# Fitting a nanobody to a MATH domain

How do you cover an exposed tryptophan when much of the surface around it is charged? That was the problem at this site on a Brassicaceae MATH domain-containing protein, where aromatic rings lay among acidic and basic side chains. All structures and effects of edits below were inferred by computation, not measured.

Target sequence: MVLKVYPNGDGVGVGNSLSLYLLSESNEKDYVRAKLRVLNQVPSNNVEKQVEGWPNAAENGWGFEKFIPLADLKDASKGFVVEDLLEVEVEIIAFSKTDSF

Starting nanobody, numbered sequentially along the chain: EVQLVESGGGLVQPGGSLRLSCAASGRTSSIEDVGWFRQAPGQEREFVALIRWSSGRTDYSDSAKGRFTISRDNAKNTVYLQMNSLKPEDTGVYFCAAQLYYEPGHLYWGQGTQVTVSS

Predicted starting complex, target first:
Amino acid sequence: MVLKVYPNGDGVGVGNSLSLYLLSESNEKDYVRAKLRVLNQVPSNNVEKQVEGWPNAAENGWGFEKFIPLADLKDASKGFVVEDLLEVEVEIIAFSKTDSF
Amino acid sequence: EVQLVESGGGLVQPGGSLRLSCAASGRTSSIEDVGWFRQAPGQEREFVALIRWSSGRTDYSDSAKGRFTISRDNAKNTVYLQMNSLKPEDTGVYFCAAQLYYEPGHLYWGQGTQVTVSS
């Protein structure tokens, strides 16, 4: 599993939002549930969204064209960008194998 | 958007059978996958079975293999879960979920139907 980040947006998010996607490196039909995060200096202020489903088809993977508004990232008082650094994270919540006994 | 409505749940004795239904409406031509999940009280929901809409290919969790069959009715936009040889550990709320081809990583959920397996 690989994160794909568009700091200036992708699709309908271009110019307005950061886009964030989770890509499967496998063609297996395993069920996946994961949380994607843009991290904040204060962990309780992290922006977190969940994806879930069966990987197998999407060229850009799973995610959000409008994960977080660029206005929020540009506002230093909101604590997302620190010293020109933005951090993103993925947490795998559930994973189910499907094709074996 | 799709809307999913489950039905067919109930109380059944160990060793018994139930057939659950999941009726889909809305943008049903966009469905890529439909699956069944279940959730016991105080537990996370878990995957049970999957059917790929276009091919009819099915996949099952280890706990469902050999006992449960997922199928669909091409004419009715309805997916079924035939559950046989039911055990008390199969008790829970059963949900169907749909994944649309243009919204990967997002599942549309039904309201759930209660299945209780007890003597």

In the starting model, the nanobody's Asp33, Phe37, Phe47, Leu50, Gln99 and Leu107 surrounded target Trp54. Each candidate was built on, and compared with, the best design so far: the incumbent.

## CDR2 and the charged loops

R52T, in CDR2, improved predicted binding. Arg52 had placed its positive charge near target Lys29, whereas the short, neutral threonine only grazed that lysine. Binder Glu32 also gained a salt bridge to Lys29, so the edit probably exchanged repulsion for attraction. This candidate became the incumbent.

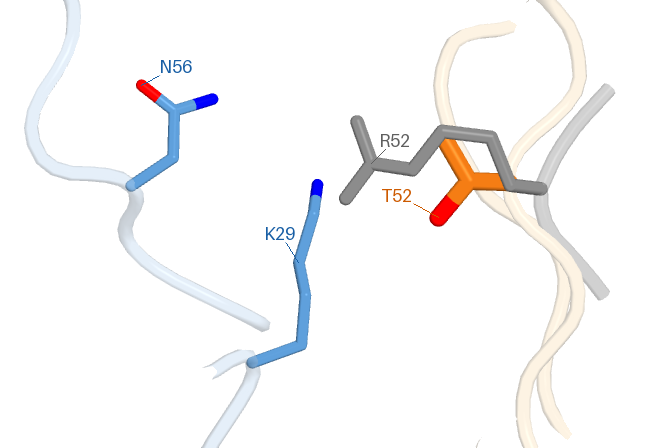
R52T near target Lys29 and Asn56, with the old side chain in gray, the new one in orange and target residues in blue. Dashes in these pictures mark polar contacts in a single prediction; only those that persist from model to model count as bonds in the text.

D59R, also in CDR2, was predicted to bind better. The aspartate had simply rested against target Thr98. Arginine formed a salt bridge with target Glu28, hydrogen-bonded to the backbone and side chain of Thr98, and lay against target Asp99. A long, positive hydrogen-bond donor seemed well suited to spanning these acidic loops, and the edit was carried forward.

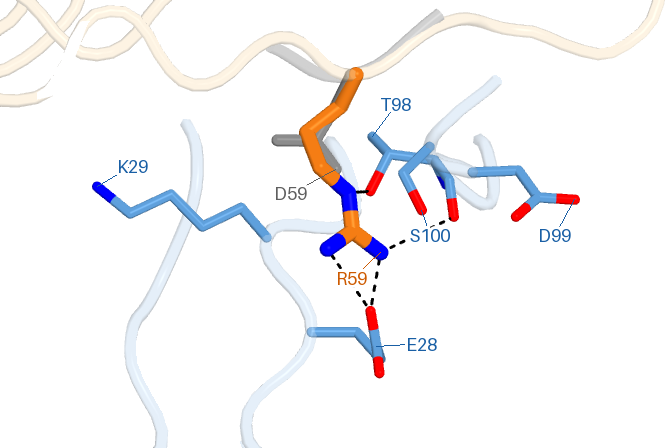
D59R with target Glu28, Lys29 and Thr98 to Ser100.

## Around Trp54 and the neighboring strand

L107S, in CDR3, sharply reduced predicted binding. Leucine had covered target Glu52, Gly53 and Trp54, while serine offered only a hydrogen bond to the Glu52 backbone. Binder Phe47 lost touch with Trp54, and binder Arg59 lost its salt bridge. New contacts from binder Glu32 apparently could not make up for the missing nonpolar cover.

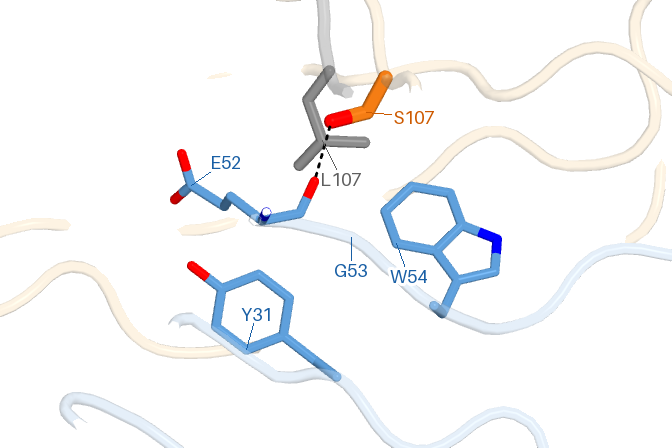
L107S with target Tyr31 and Glu52 to Trp54.

D33E in CDR1, combined with G105S in CDR3, was computed to be strongly unfavorable. Like the incumbent's Asp33, glutamate paired with target Lys29 and touched Trp54. Serine kept Gly105's backbone hydrogen bond to target Glu52 and added contacts with Val51 and Trp62. Elsewhere, binder Arg59 lost its hydrogen bonds to Thr98, and binder Asp62 approached the like-charged target Asp99. The extra bulk may have shifted the binder, but neither edit could be blamed individually.

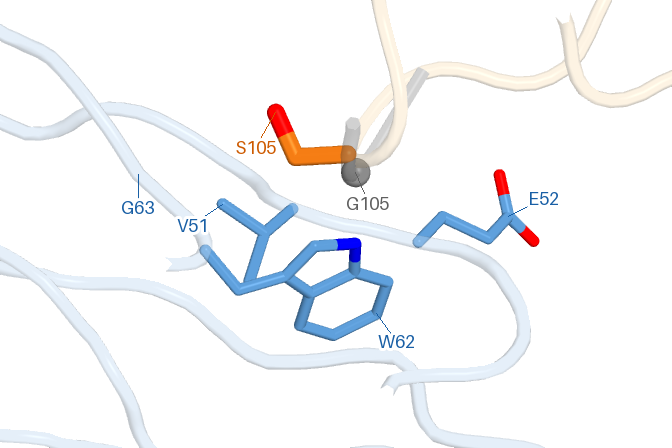
G105S with target Val51, Glu52, Trp62 and Gly63.

G105R alone was predicted to destabilize the complex greatly. Arginine reached target Tyr21, Trp62 and Gly63 and formed a salt bridge with target Glu59, but the backbone hydrogen bond to Glu52 disappeared. So did binder Phe47's contact with Trp54 and binder Arg59's bridge to Glu28. Glycine, having no side chain, probably let CDR3 settle closely against the target strand.

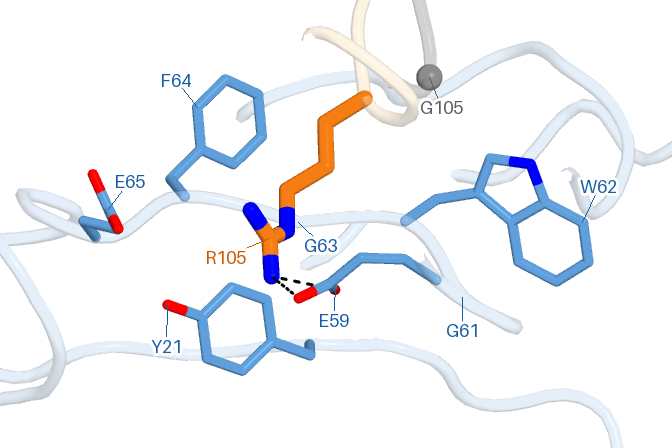
G105R with target Tyr21, Glu59 and Gly61 to Glu65.

The candidate pairing L50N in CDR2 with L107D was predicted to bind far worse. Both leucines had touched target Trp54, and Leu50 also met Lys29. The variant could not be placed reliably, so its contacts were unknown. Making both positions polar, with a new acid near target Glu52, was a plausible cause, though their shares could not be separated.

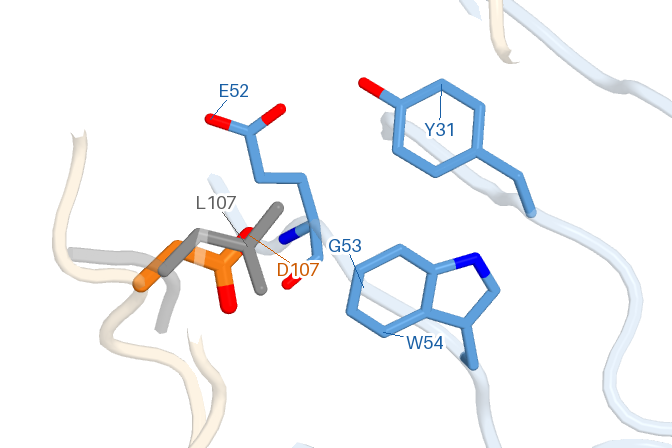
L107D laid onto the earlier design's pose, with target Tyr31 and Glu52 to Trp54.

L107I cut predicted binding steeply too. Isoleucine touched the same target residues as leucine, Glu52 through Trp54, while binder Arg59 lost its hydrogen bond to the Thr98 backbone and binder Asp62 neared target Asp99. These changes hardly explained so large a drop. Branching closer to the backbone may have spoiled the fit.

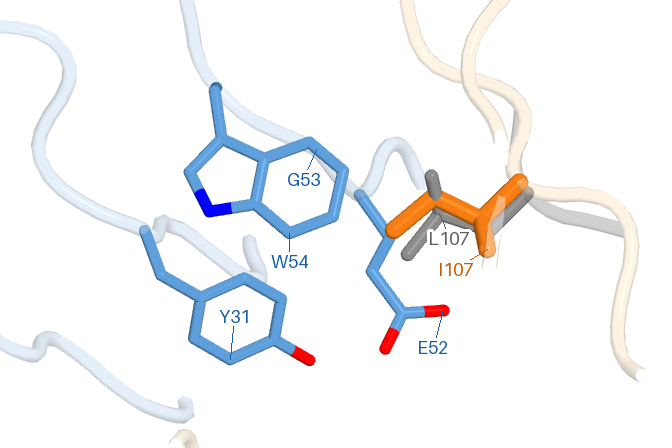
L107I with target Tyr31 and Glu52 to Trp54.

D33I was predicted to be very harmful. The binder's aspartate had both paired with target Lys29 and lain against Trp54, and the isoleucine variant had no dependable modelled position. A hydrocarbon might suit the tryptophan, but it could not have supplied the salt bridge.

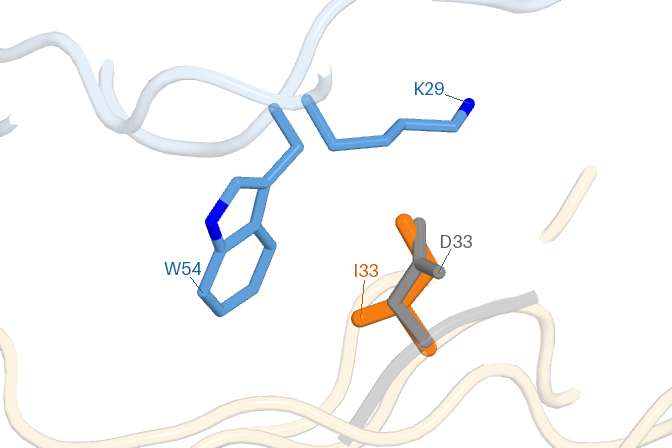
D33I with target Lys29 and Trp54.

## CDR3 and its surroundings

Q99N and P104K, made together in CDR3, improved predicted binding. Binder Gln99 had touched target Trp54 and hydrogen-bonded to its backbone, while the shorter asparagine kept only marginal contact. Pro104 had just brushed target Gly61 and Trp62; lysine lay against both and formed a salt bridge with target Glu59. That charge pair was a tempting explanation, but neither edit was tested alone. Both entered the incumbent.

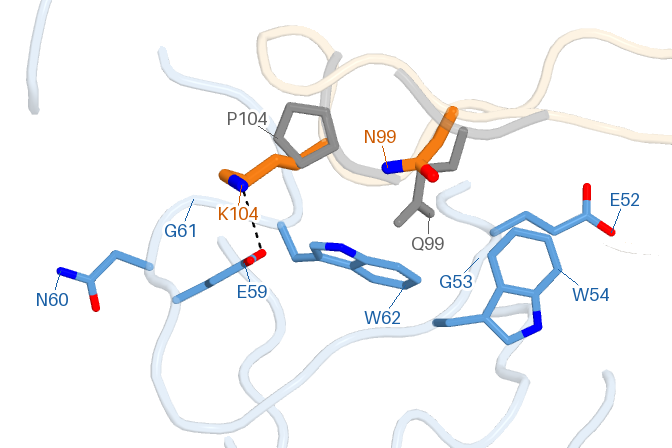
P104K and Q99N with target Glu52 to Trp54 and Glu59 to Trp62.

With L107F, predicted binding was greatly reduced. Phenylalanine retained leucine's contacts with target Glu52, Gly53 and Trp54 and added Tyr31, so the contacts did not account for the loss. Taken with serine and isoleucine, it suggested that this position needed leucine's particular shape as well as a nonpolar surface.

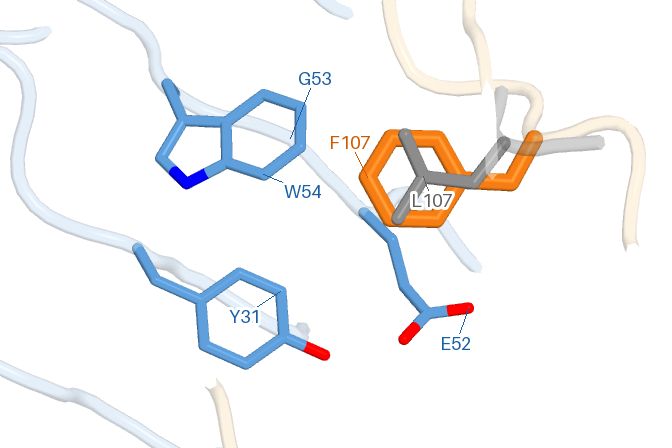
L107F with target Tyr31 and Glu52 to Trp54.

Y101R, in CDR3, left predicted binding about unchanged. Neither side chain made consistent contact with the target, which probably explained the tolerance, although binder Lys65 stopped resting against target Asp99. The incumbent kept its tyrosine.

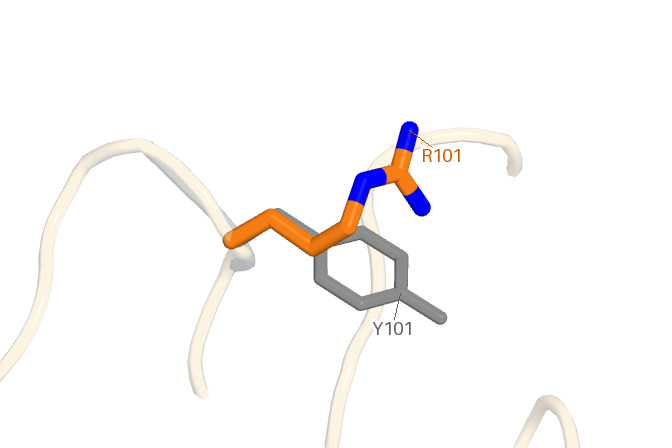
Y101R, with no target residue close enough to be drawn.

## The Glu28–Lys29 loop and Trp54

R59L plus L107R was computed to be highly unfavorable, and the variant's placement was uncertain. Leucine could not reproduce binder Arg59's polar bonds to target Glu28 and Thr98, while arginine put a charge where Leu107 had covered Glu52 through Trp54. Either edit could have been responsible.

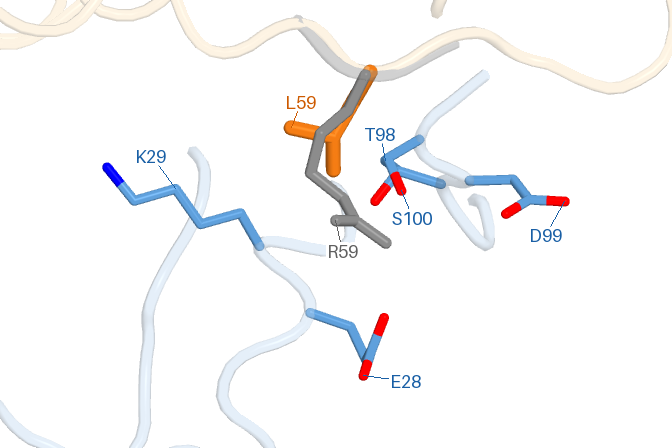
R59L laid onto the earlier design's pose, with target Glu28, Lys29 and Thr98 to Ser100.

D33R was predicted to bind much worse. No trustworthy arrangement emerged, but the edit replaced the acidic partner of target Lys29 with a like charge and put a much larger side chain beside Trp54.

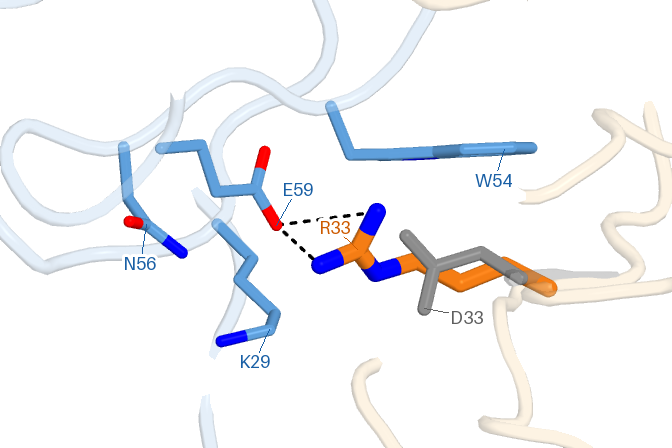
D33R with target Lys29, Trp54, Asn56 and Glu59.

R59D, which restored the starting residue, reduced predicted binding. Aspartate touched target Thr98 and Ser100 but made none of arginine's polar bonds to Glu28 or Thr98. The preference for arginine thus held with the edited CDR3 in place.

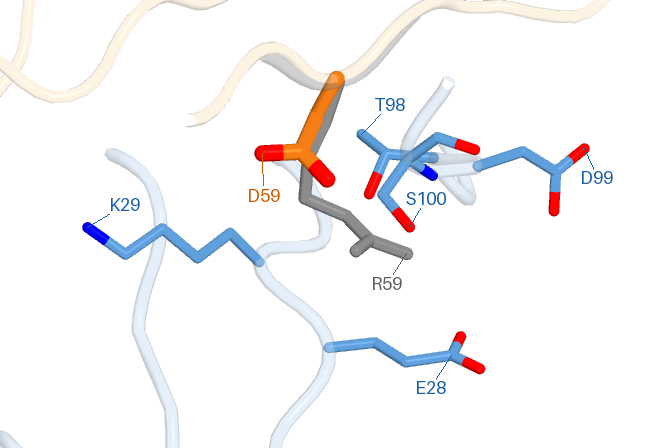
R59D with target Glu28, Lys29 and Thr98 to Ser100.

D33K was predicted to destabilize the complex severely. Lysine still touched target Trp54, but its salt bridge went to Glu28, where aspartate's had gone to Lys29. Binder Arg59 lost some of its contact with Glu28, and binder Glu32 ended up near that same acid. The new bridge apparently disturbed a better arrangement of charges.

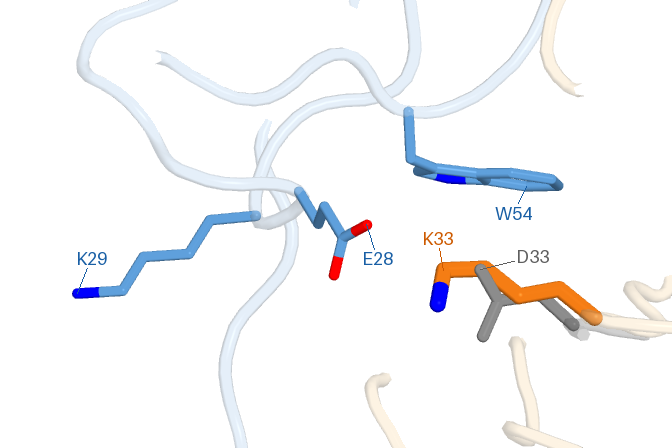
D33K with target Glu28, Lys29 and Trp54.

L50V was predicted to be harmless, though no real gain. The smaller valine gave up leucine's contact with target Lys29 but stayed against Trp54, and binder Arg57 gained a hydrogen bond to the backbone of target Asn27. Nonpolar contact with the tryptophan may have been enough here. The incumbent retained Leu50.

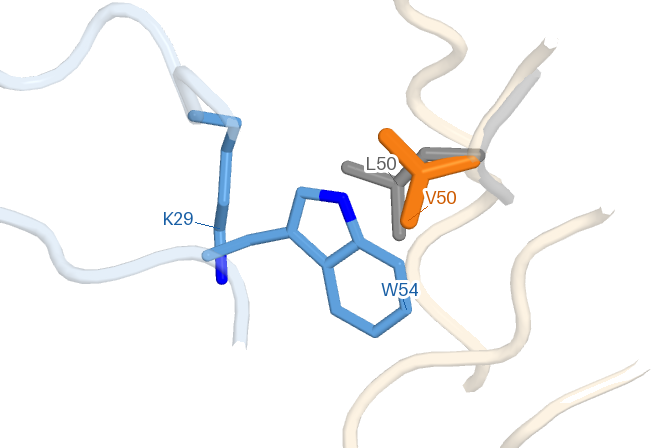
L50V with target Lys29 and Trp54.

D33Q with L107P lowered predicted binding drastically and gave no reliable model of the complex. Glutamine lacked the charge that had paired with target Lys29, and proline would have restricted the backbone while removing leucine's reach over Glu52 through Trp54. Their separate effects remained unknown.

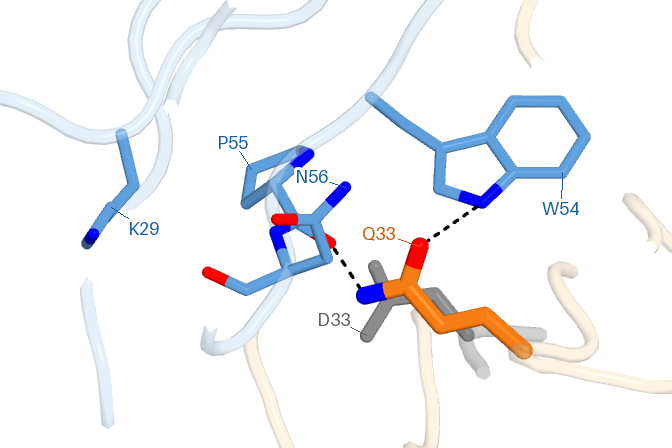
D33Q with target Lys29 and Trp54 to Asn56.

## The whole interface

The best design carried R52T, D59R, Q99N and P104K. It was predicted to bind far better than the starting nanobody, with moderate confidence in the modelled interface.

Final sequence: EVQLVESGGGLVQPGGSLRLSCAASGRTSSIEDVGWFRQAPGQEREFVALITWSSGRTRYSDSAKGRFTISRDNAKNTVYLQMNSLKPEDTGVYFCAANLYYEKGHLYWGQGTQVTVSS

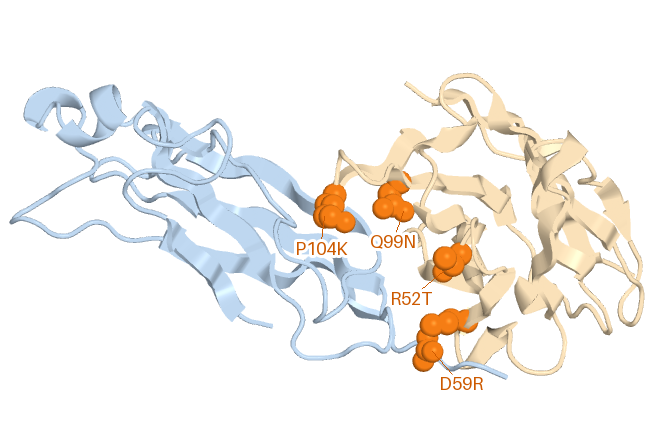
The final complex, with the target in pale blue, the binder in pale orange and side chains that differ from the start as orange spheres.

The predictions favored a closely fitted nonpolar surface around target Trp54. Binder Leu107 was preferred to smaller, differently branched and aromatic replacements, while position 50 accepted leucine or valine. Framework Phe37 and Phe47 covered Tyr31 and Trp54, although they were never varied. Glycine was favored at binder position 105, where the backbone bonded to target Glu52.

Around that core, the predictions favored matched charges: binder Asp33 and Glu32 facing target Lys29, a small neutral residue at binder position 52, and binder Arg59 reaching Glu28 and Thr98. Binder Lys104 opposite target Glu59 was supported only in combination with Asn99. The things to avoid were positive charge near Lys29, loss of the acid at binder position 33, and added bulk at 105 or 107, even when it brought new contacts.